Reading a nanobody interface, swap by swap

The target is a DUF4242 domain-containing protein from a Chloroflexota bacterium, or possibly one domain of it: MNYYLAEMKLRVDAGSDLSWIRQVLDAACRRVDGASPGLKILSAVHIPDDGRLSCIVTAAGREDVQRLFDIALLPSARVLEVVDV

The starting nanobody is: QVQLVESGGGLVQPGGSLRLSCAASGFTVDTGAMGWYRQAPGKQRELVARFIFGGSTSYADSVKGRFTISGDNAKNTVYLQMNSLKPEDTAVYYCNAKDIDYSDDNRVREYWGQGTQVTVSS

Co-folded model of the target and the binder:
Amino acid sequence: MNYYLAEMKLRVDAGSDLSWIRQVLDAACRRVDGASPGLKILSAVHIPDDGRLSCIVTAAGREDVQRLFDIALLPSARVLEVVDV
Amino acid sequence: QVQLVESGGGLVQPGGSLRLSCAASGFTVDTGAMGWYRQAPGKQRELVARFIFGGSTSYADSVKGRFTISGDNAKNTVYLQMNSLKPEDTAVYYCNAKDIDYSDDNRVREYWGQGTQVTVSS
């Protein structure tokens, strides 16, 4: 399993409840489970100053992370392989 | 322009049932969520139930086992079946919808209905 950073633009007004975004991602993880074993969202944060959603995801490969966002019907994400420090 | 149309509120005895409906128009919910919040007098508005188009649901602990949310993607509509109603369920229930506006730099949009009163009283 490898670690990935997935980032996408996501603009939100102050005080917005973003828990629905995590629910969407979690539901997408369950839907891909057989095709993308070990795919798991370790953390998801919104960075208000940048207007970006940033996720740390474990997966077998980059394509599995892209599939997650496609199945979640979320905007395209930039996906980078990263290492845990 | 987006409208959320609520129906189904009213007065009911403890132990009774009500079914709320919320239909969205002017909006496509392929990537969004719809749900219900409630606000009782003197309390903050709280999430009651949420439906993600794609079938995922979630509930406040206080309503699990008694309330069921379901959706109809073709009609952009969600339903809240409320069973075993208690006096503490008395509140104004608000329909809420959220999506992402790709044409506005992926801005999260949020929409609210006008609210419908649910009163559970002997």

The site spans a target helix bearing Trp20, Gln23, Val24, Ala27, Ala28 and Arg31, a strand and loop from Met8 to Asp13, and a mostly nonpolar stretch from Ile71 to Pro75. Residues are numbered sequentially along each chain, not by an antibody scheme. Every structure and effect here is a prediction, with no binding measured. Each trial alters the template, the best design so far, and swapped residues always belong to the binder.

Q: What does Arg50Asn + Arg107Lys do? In CDR2, Arg50 forms a salt bridge with target Asp17, hydrogen-bonds to Ser19 and rests against Trp20. In CDR3, Arg107 lies along target Arg11 and pairs with Asp13.

A: Predicted affinity holds about level, and the template stays. Lys107 preserves the charge and the contacts. Asn50 gives up both polar links, which suggests they are dispensable.

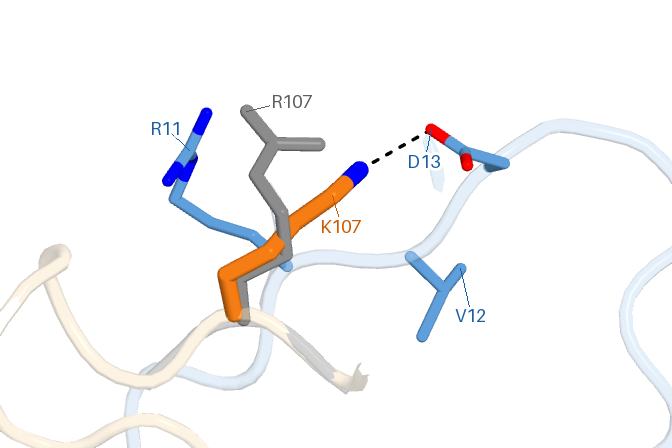
Arg107Lys beside target Arg11, Val12 and Asp13, with the old side chain gray, the new one orange and the target blue. In every panel, a dashed line is a polar contact in that particular model; a bond that most other predictions lack is treated as absent in the text.

Q: Binder Arg107 sits between a like charge, target Arg11, and an opposite one, Asp13. What if Arg107Glu reverses its sign?

A: Predicted affinity falls, so the swap is dropped. Glu107 gains a salt bridge to Arg11 but now faces the negative Asp13. Since lysine is tolerated, complementing Asp13 seems to matter more.

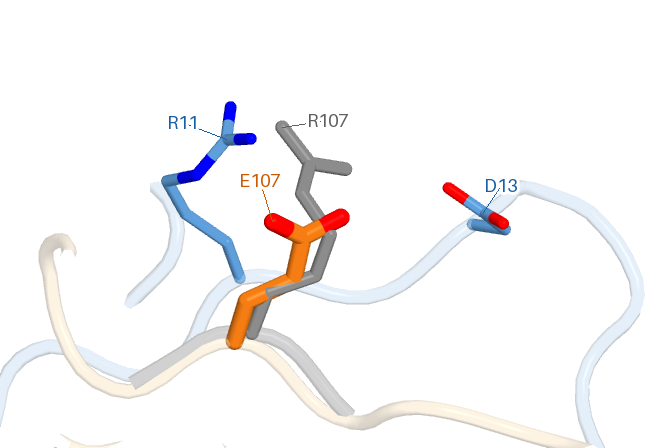
Arg107Glu with target Arg11 and Asp13.

Q: How about Arg50Lys + Asp105Asn? Arg50 reaches target Asp17, Ser19 and Trp20, while CDR3's Asp105 pairs with target Lys9 and leans on Arg11.

A: The pair is predicted to be harmless, without displacing the template. Lys50 only grazes the target, and Asn105 keeps just the Arg11 contact. Neither salt bridge appears essential.

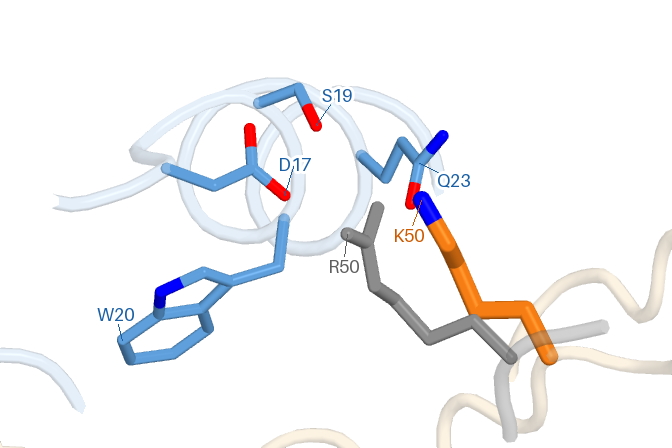
Arg50Lys with target Asp17, Ser19, Trp20 and Gln23.

Q: Does Asp105Val, a nonpolar replacement for the partner of target Lys9 and Arg11, behave the same way?

A: No, predicted affinity decreases, and Asp105 stays. The binder shifts, and Val105 leaves both partners. Asparagine also lacks the salt bridge, so the trouble may be a branched, greasy side chain in a polar loop.

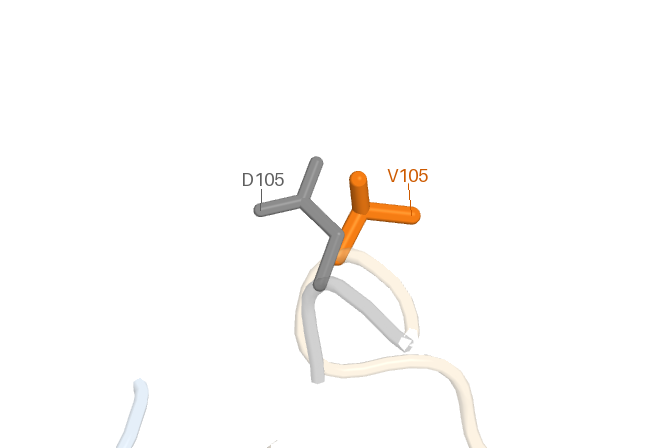
Asp105Val, with the old binder laid onto the new pose and no target residue near enough to draw.

Q: Two CDR2 serines hydrogen-bond to target Gln23. What follows from Ser56Tyr + Ser58Thr?

A: Predicted affinity is essentially unchanged, as is the template. Both bonds go, but Tyr56 meets target Ala27 and Arg30, and binder Phe53 meets Ala28, Arg31 and Ile71. New packing may offset the loss.

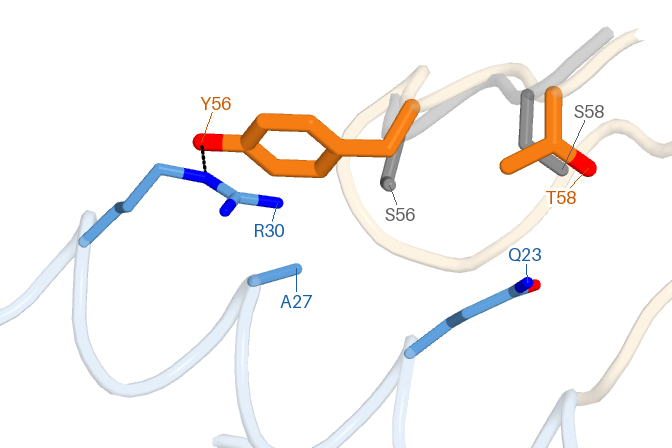
Ser56Tyr + Ser58Thr with target Gln23, Ala27 and Arg30.

Q: What of Asp104Ser + Asn106Gly in CDR3? Asp104 brushes target Arg11. Asn106 bonds to the backbones of target Lys9 and Arg11 and touches Pro75.

A: This is predicted to be harmful and is discarded. Ser104 makes no lasting contact, and Gly106 retains only the backbone bond to Arg11. Losing the asparagine's grip is a plausible cause, though untested alone.

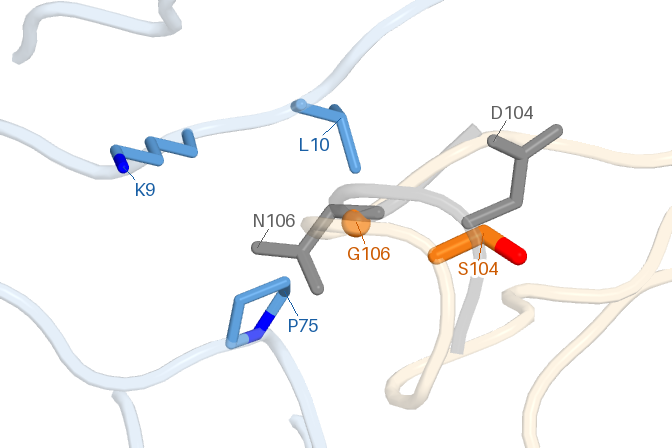
Asp104Ser + Asn106Gly with target Lys9, Leu10 and Pro75.

Q: Consider Asp99Phe + Tyr102Arg, also in CDR3. Asp99 skims target Trp20, while Tyr102 bonds to the backbone of target Leu73 and lies against Pro75. Which way does it go?

A: Predicted affinity rises, and both swaps enter the template. Each new residue repeats its predecessor's contacts, while binder Thr31 trades packing against Leu73 for a bond to its backbone. These small differences do not clearly explain the gain.

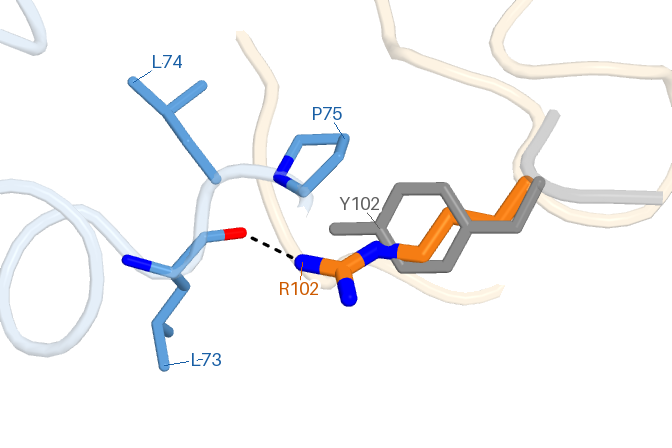
Tyr102Arg with target Leu73, Leu74 and Pro75.

Q: Ala33 in CDR1 touches target Trp20, whereas Gly55 in CDR2 and Ser103 in CDR3 have no stable partner. What does Ala33Met + Gly55Leu + Ser103Ala bring?

A: Predicted affinity increases, and all three are carried forward. Met33 stays against Trp20 and Ala103 remains free. Leu55 settles against target Ala27, Ala28 and Arg31, and binder Gly54's backbone bonds to Arg31, although binder Arg50 lets go of Asp17 and Ser19. Small alanines leave room on a helix, so covering them with leucine probably contributes.

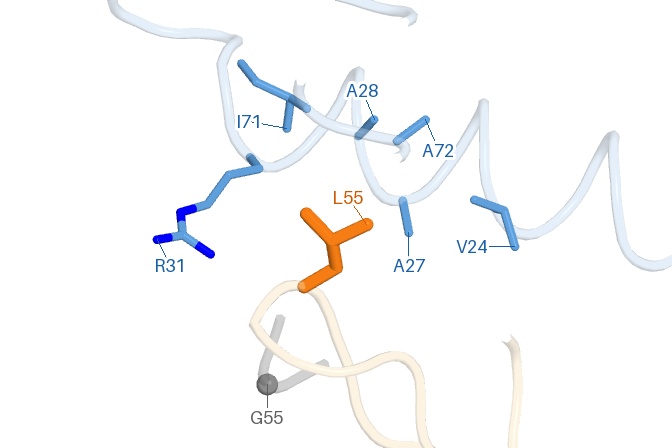
Gly55Leu with target Val24, Ala27, Ala28, Arg31, Ile71 and Ala72, the old binder laid onto the new pose.

Q: What happens with Ser56Thr + Ile100Gly + Arg102Asn? Ser56 grazes target Ala27, and Ile100 nestles among target Leu10, Trp20 and Pro75. Arg102 touches Pro75 and now bonds to the backbones of Leu73 and Leu74.

A: Predicted affinity falls sharply, and the template stands. Thr56 meets target Gln23 and Ala27, but Gly100 and Asn102 lose contact and the binder moves. Stripping two CDR3 anchors is the likely reason.

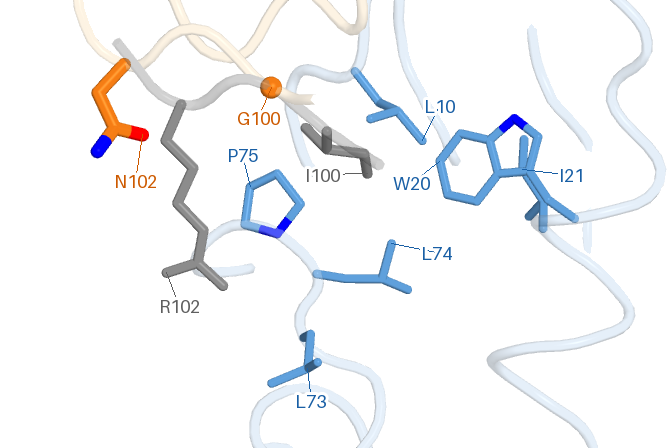
Ile100Gly + Arg102Asn with target Leu10, Trp20 and Leu73 to Pro75.

Q: And Ile100Arg alone, in that cluster of target Leu10, Trp20 and Pro75?

A: It is predicted to be very harmful and is rejected. Arg100 bonds to the backbone of target Leu74, but the packing vanishes and the pose changes. A charged group appears ill suited to this oily spot.

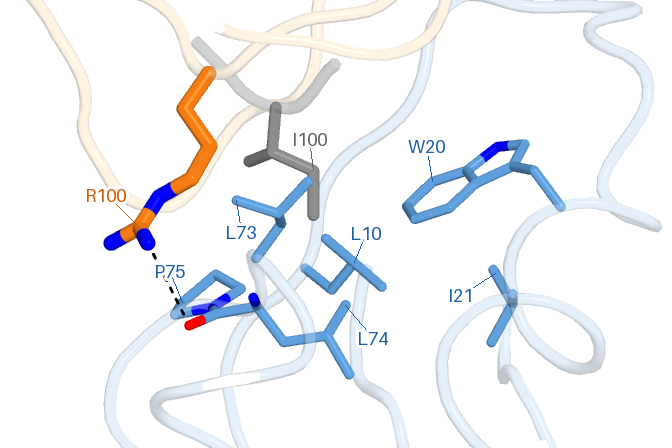
Ile100Arg with target Leu10, Trp20 and Leu73 to Pro75.

Q: Leu55 covers target Ala27, Ala28 and Arg31, and Ser56 is at the edge of Ala27. How does Leu55Trp + Ser56Lys fare?

A: Predicted affinity decreases, so neither is kept. Trp55 misses Ala28, binder Gly54 loses its bond to Arg31, and Lys56 sits near the positive target Arg30. Excess bulk, repulsion or both could be responsible.

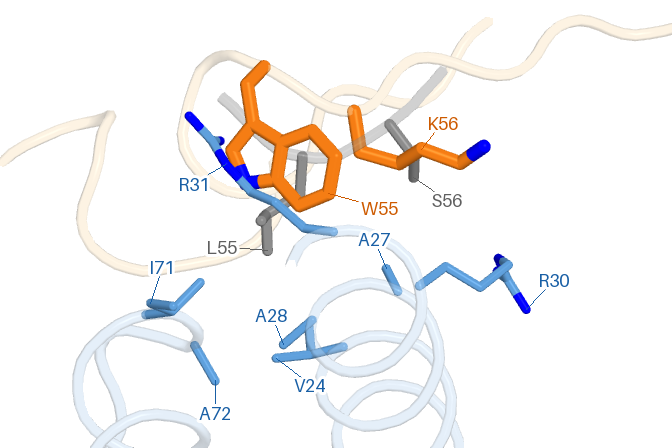
Leu55Trp + Ser56Lys with target Ala27, Ala28, Arg30 and Arg31.

Q: Val29 in CDR1 has no lasting contact with the target. Does Val29Leu matter?

A: It is predicted to be helpful and joins the template. Leu29 also stays off the target, but binder Thr31 regains its packing against target Leu73. The effect may be indirect, through the shape of CDR1.

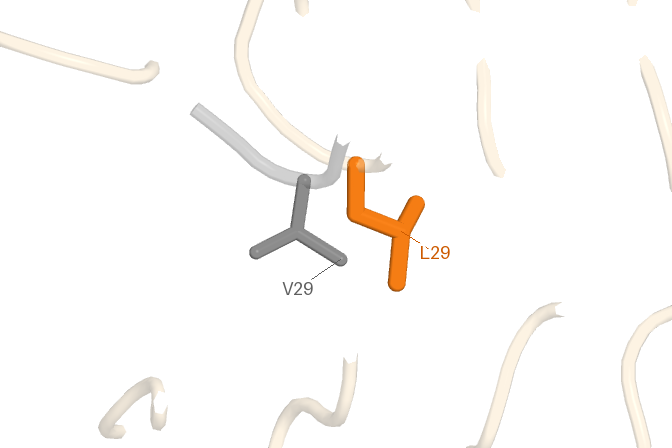
Val29Leu, with no target residue near enough to draw.

Q: What about Leu55Val + Lys98Ser + Asp105Gly? Leu55 now spans target Ala27, Ala28, Arg31 and Ile71. Lys98 in CDR3 rests on target Trp20, and Asp105 only brushes Arg11.

A: Predicted affinity decreases steeply, and the swaps are dropped. Val55 reaches only target Val24, Ser98 touches and bonds to Trp20, and Gly105 still brushes Arg11. Lost coverage of the helix may account for part of the fall.

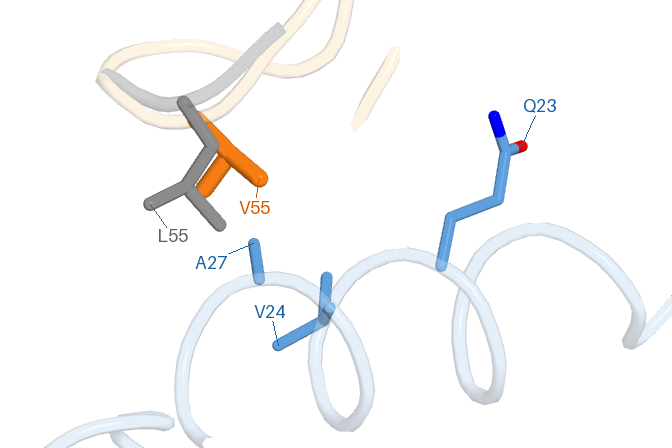
Leu55Val with target Gln23, Val24 and Ala27, the old binder laid onto the new pose.

Q: Asn106 bonds to target Lys9's backbone and touches Leu10 and Pro75. Val108 fits against target Leu10, Leu18 and Trp20. Both pair with Arg11 backbone to backbone. What does Asn106Phe + Val108Ile do?

A: Predicted affinity falls a long way, leaving the template in place. Ile108 adds contacts with target Val12 and Ser16, but Phe106 cannot supply the bond to Lys9, and binder Arg102 loses its bond to Leu74. Extra bulk may crowd a closely fitted loop.

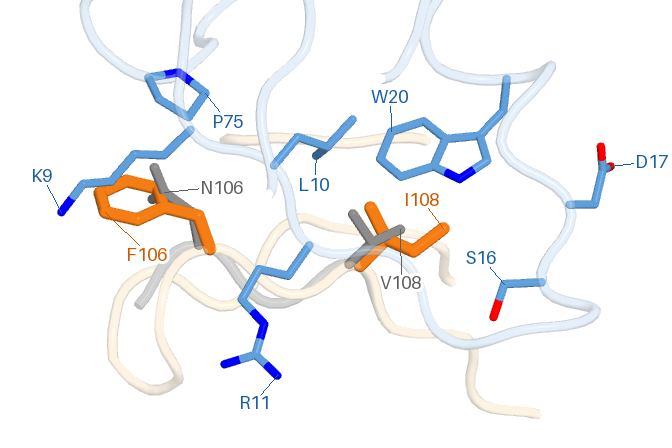
Asn106Phe + Val108Ile with target Lys9, Leu10, Arg11, Trp20 and Pro75.

Q: Take Ser56Gly + Arg102Ser + Asp105Pro. Ser56 and Asp105 lightly touch target Ala27 and Arg11 respectively, while Arg102 holds Leu73, Leu74 and Pro75. What results?

A: The set is predicted to be strongly harmful and is not adopted. Gly56 and Ser102 have no partners, Pro105 skims Pro75, and binder Ile100 slips off target Leu10. Serine is probably too short for arginine's role, and proline may distort the loop.

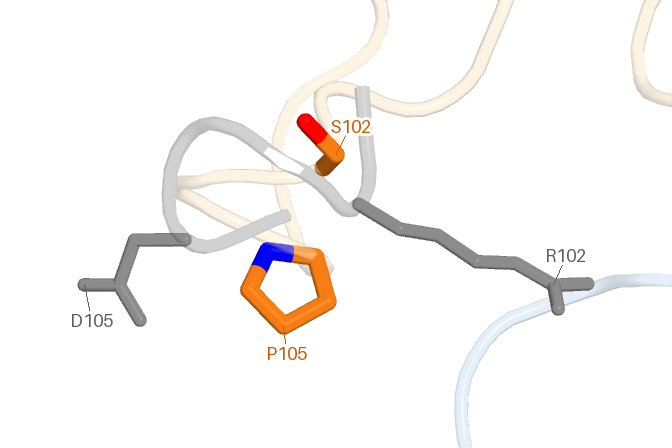
Arg102Ser + Asp105Pro, with the old binder laid onto the new pose and no target residue near enough to draw.

Q: How does Leu55Phe + Ser56Thr + Lys98Ile compare? Leu55 covers target Ala27, Ala28, Arg31 and Ile71, Ser56 grazes Ala27, and Lys98 meets Trp20.

A: There is a large fall in predicted affinity, and the template stays. Thr56 and Ile98 keep their partners, but Phe55 leaves both alanines. A flat ring may fit the helix poorly, though its effect is not isolated.

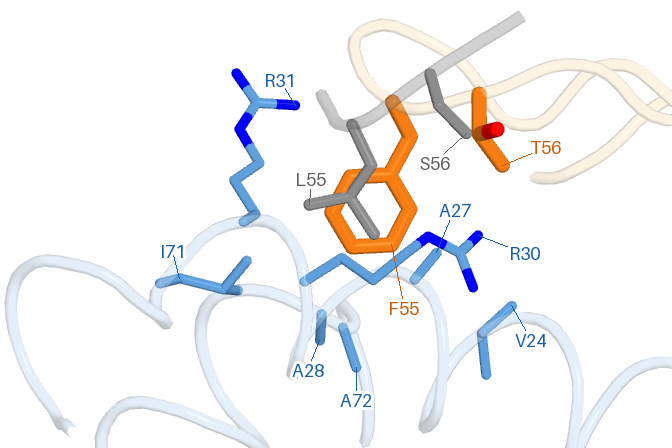
Leu55Phe + Ser56Thr with target Ala27, Ala28, Arg30, Arg31 and Ile71.

Q: Leu55 lies on the target's helix, and Ile100 and Val108 both touch target Leu10 and Trp20. What comes of Leu55Ile + Ile100Leu + Val108Ile?

A: Predicted affinity decreases greatly, so all three are discarded. Leu100 and Ile108 keep the old partners, but Ile55 loses target Arg31 and Ile71, and binder Arg102 loses Leu74 and Pro75. Side-chain shape seems to count as well as greasiness.

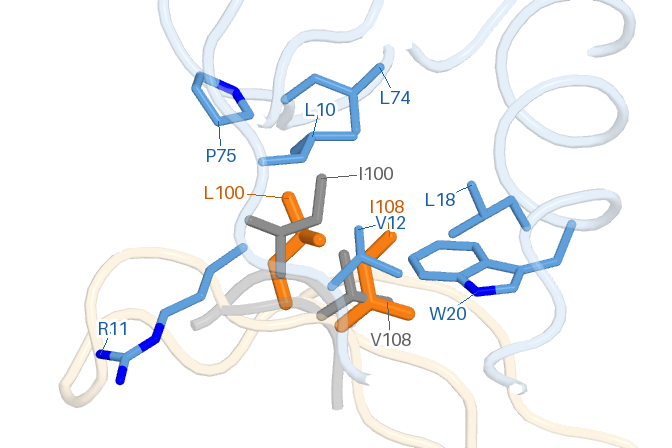
Ile100Leu + Val108Ile with target Leu10, Val12, Leu18, Trp20 and Pro75.

Q: Ile52 in CDR2 rests against target Val24, and Asp104 now forms a salt bridge with target Arg11. What is the effect of Ile52Lys + Asp104Tyr?

A: Predicted affinity falls heavily, and neither swap is retained. Lys52 brings a charge against target Val24 and Leu73, both nonpolar, while Tyr104 abandons Arg11. Either change could be costly.

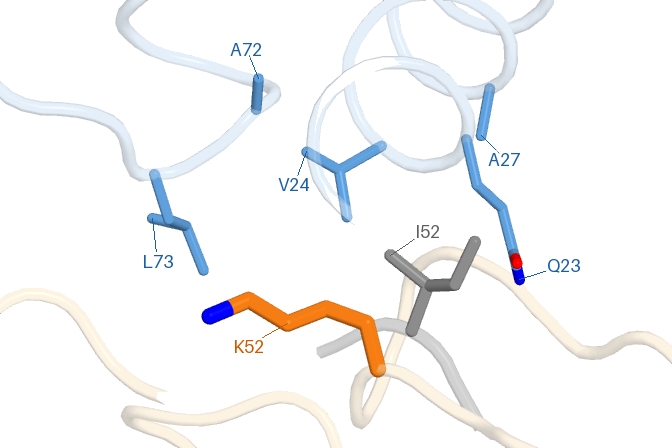
Ile52Lys with target Gln23, Val24, Ala27, Ala72 and Leu73.

Q: Arg50 now only brushes target Gln23, while Val108 contacts target Leu10, Leu18 and Trp20. Where does Arg50Val + Val108Ala lead?

A: Predicted affinity decreases, and the template is unchanged. Val50 has no partner, and Ala108 keeps only its backbone bond to target Arg11. Position 50 tolerates other swaps, so the lost packing at 108 is the likelier cause.

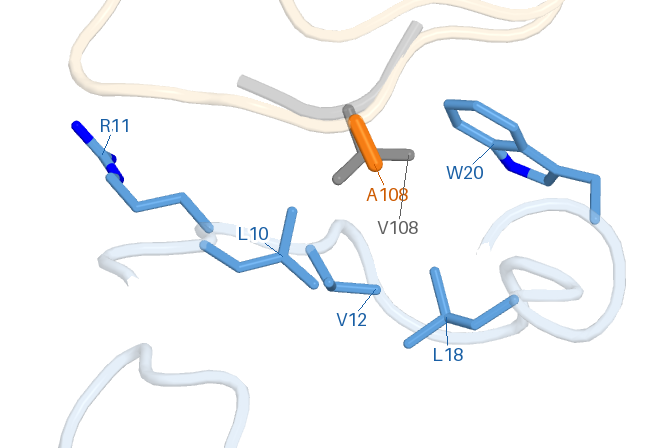
Val108Ala with target Leu10, Arg11, Val12, Leu18 and Trp20.

The best design carries Val29Leu + Ala33Met + Gly55Leu + Asp99Phe + Tyr102Arg + Ser103Ala. Its predicted affinity is far above the starting design's, and its interface is modelled with confidence: QVQLVESGGGLVQPGGSLRLSCAASGFTLDTGMMGWYRQAPGKQRELVARFIFGLSTSYADSVKGRFTISGDNAKNTVYLQMNSLKPEDTAVYYCNAKFIDRADDNRVREYWGQGTQVTVSS

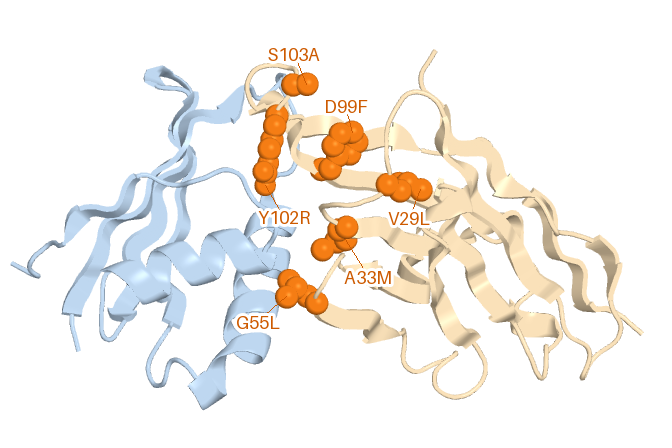
The final complex, with the target pale blue, the binder pale orange and the side chains changed from the start as orange spheres.

For this target, the predictions favor closely fitted nonpolar side chains: binder Ile100 and Val108 around target Leu10 and Trp20, Met33 beside Trp20, Ile52 against Val24, and Leu55 over Ala27 and Ala28. They also favor a long hydrogen-bond donor at binder position 102 for the Leu73 and Leu74 backbone, asparagine at 106 for the Lys9 backbone, aspartate at 104 for Arg11, and a positive charge at 107 for Asp13. Leucine at 29 is preferred to valine despite making no contact.

Single swaps argue against arginine at binder position 100, valine at 105 and glutamate at 107. Combined swaps suggest, less firmly, avoiding a charge at 52, a short side chain at 102, and changes of size or branching at 55, 106 and 108. The salt bridge to target Asp17 seems not worth chasing, since it reappears in several designs with much lower predicted affinity.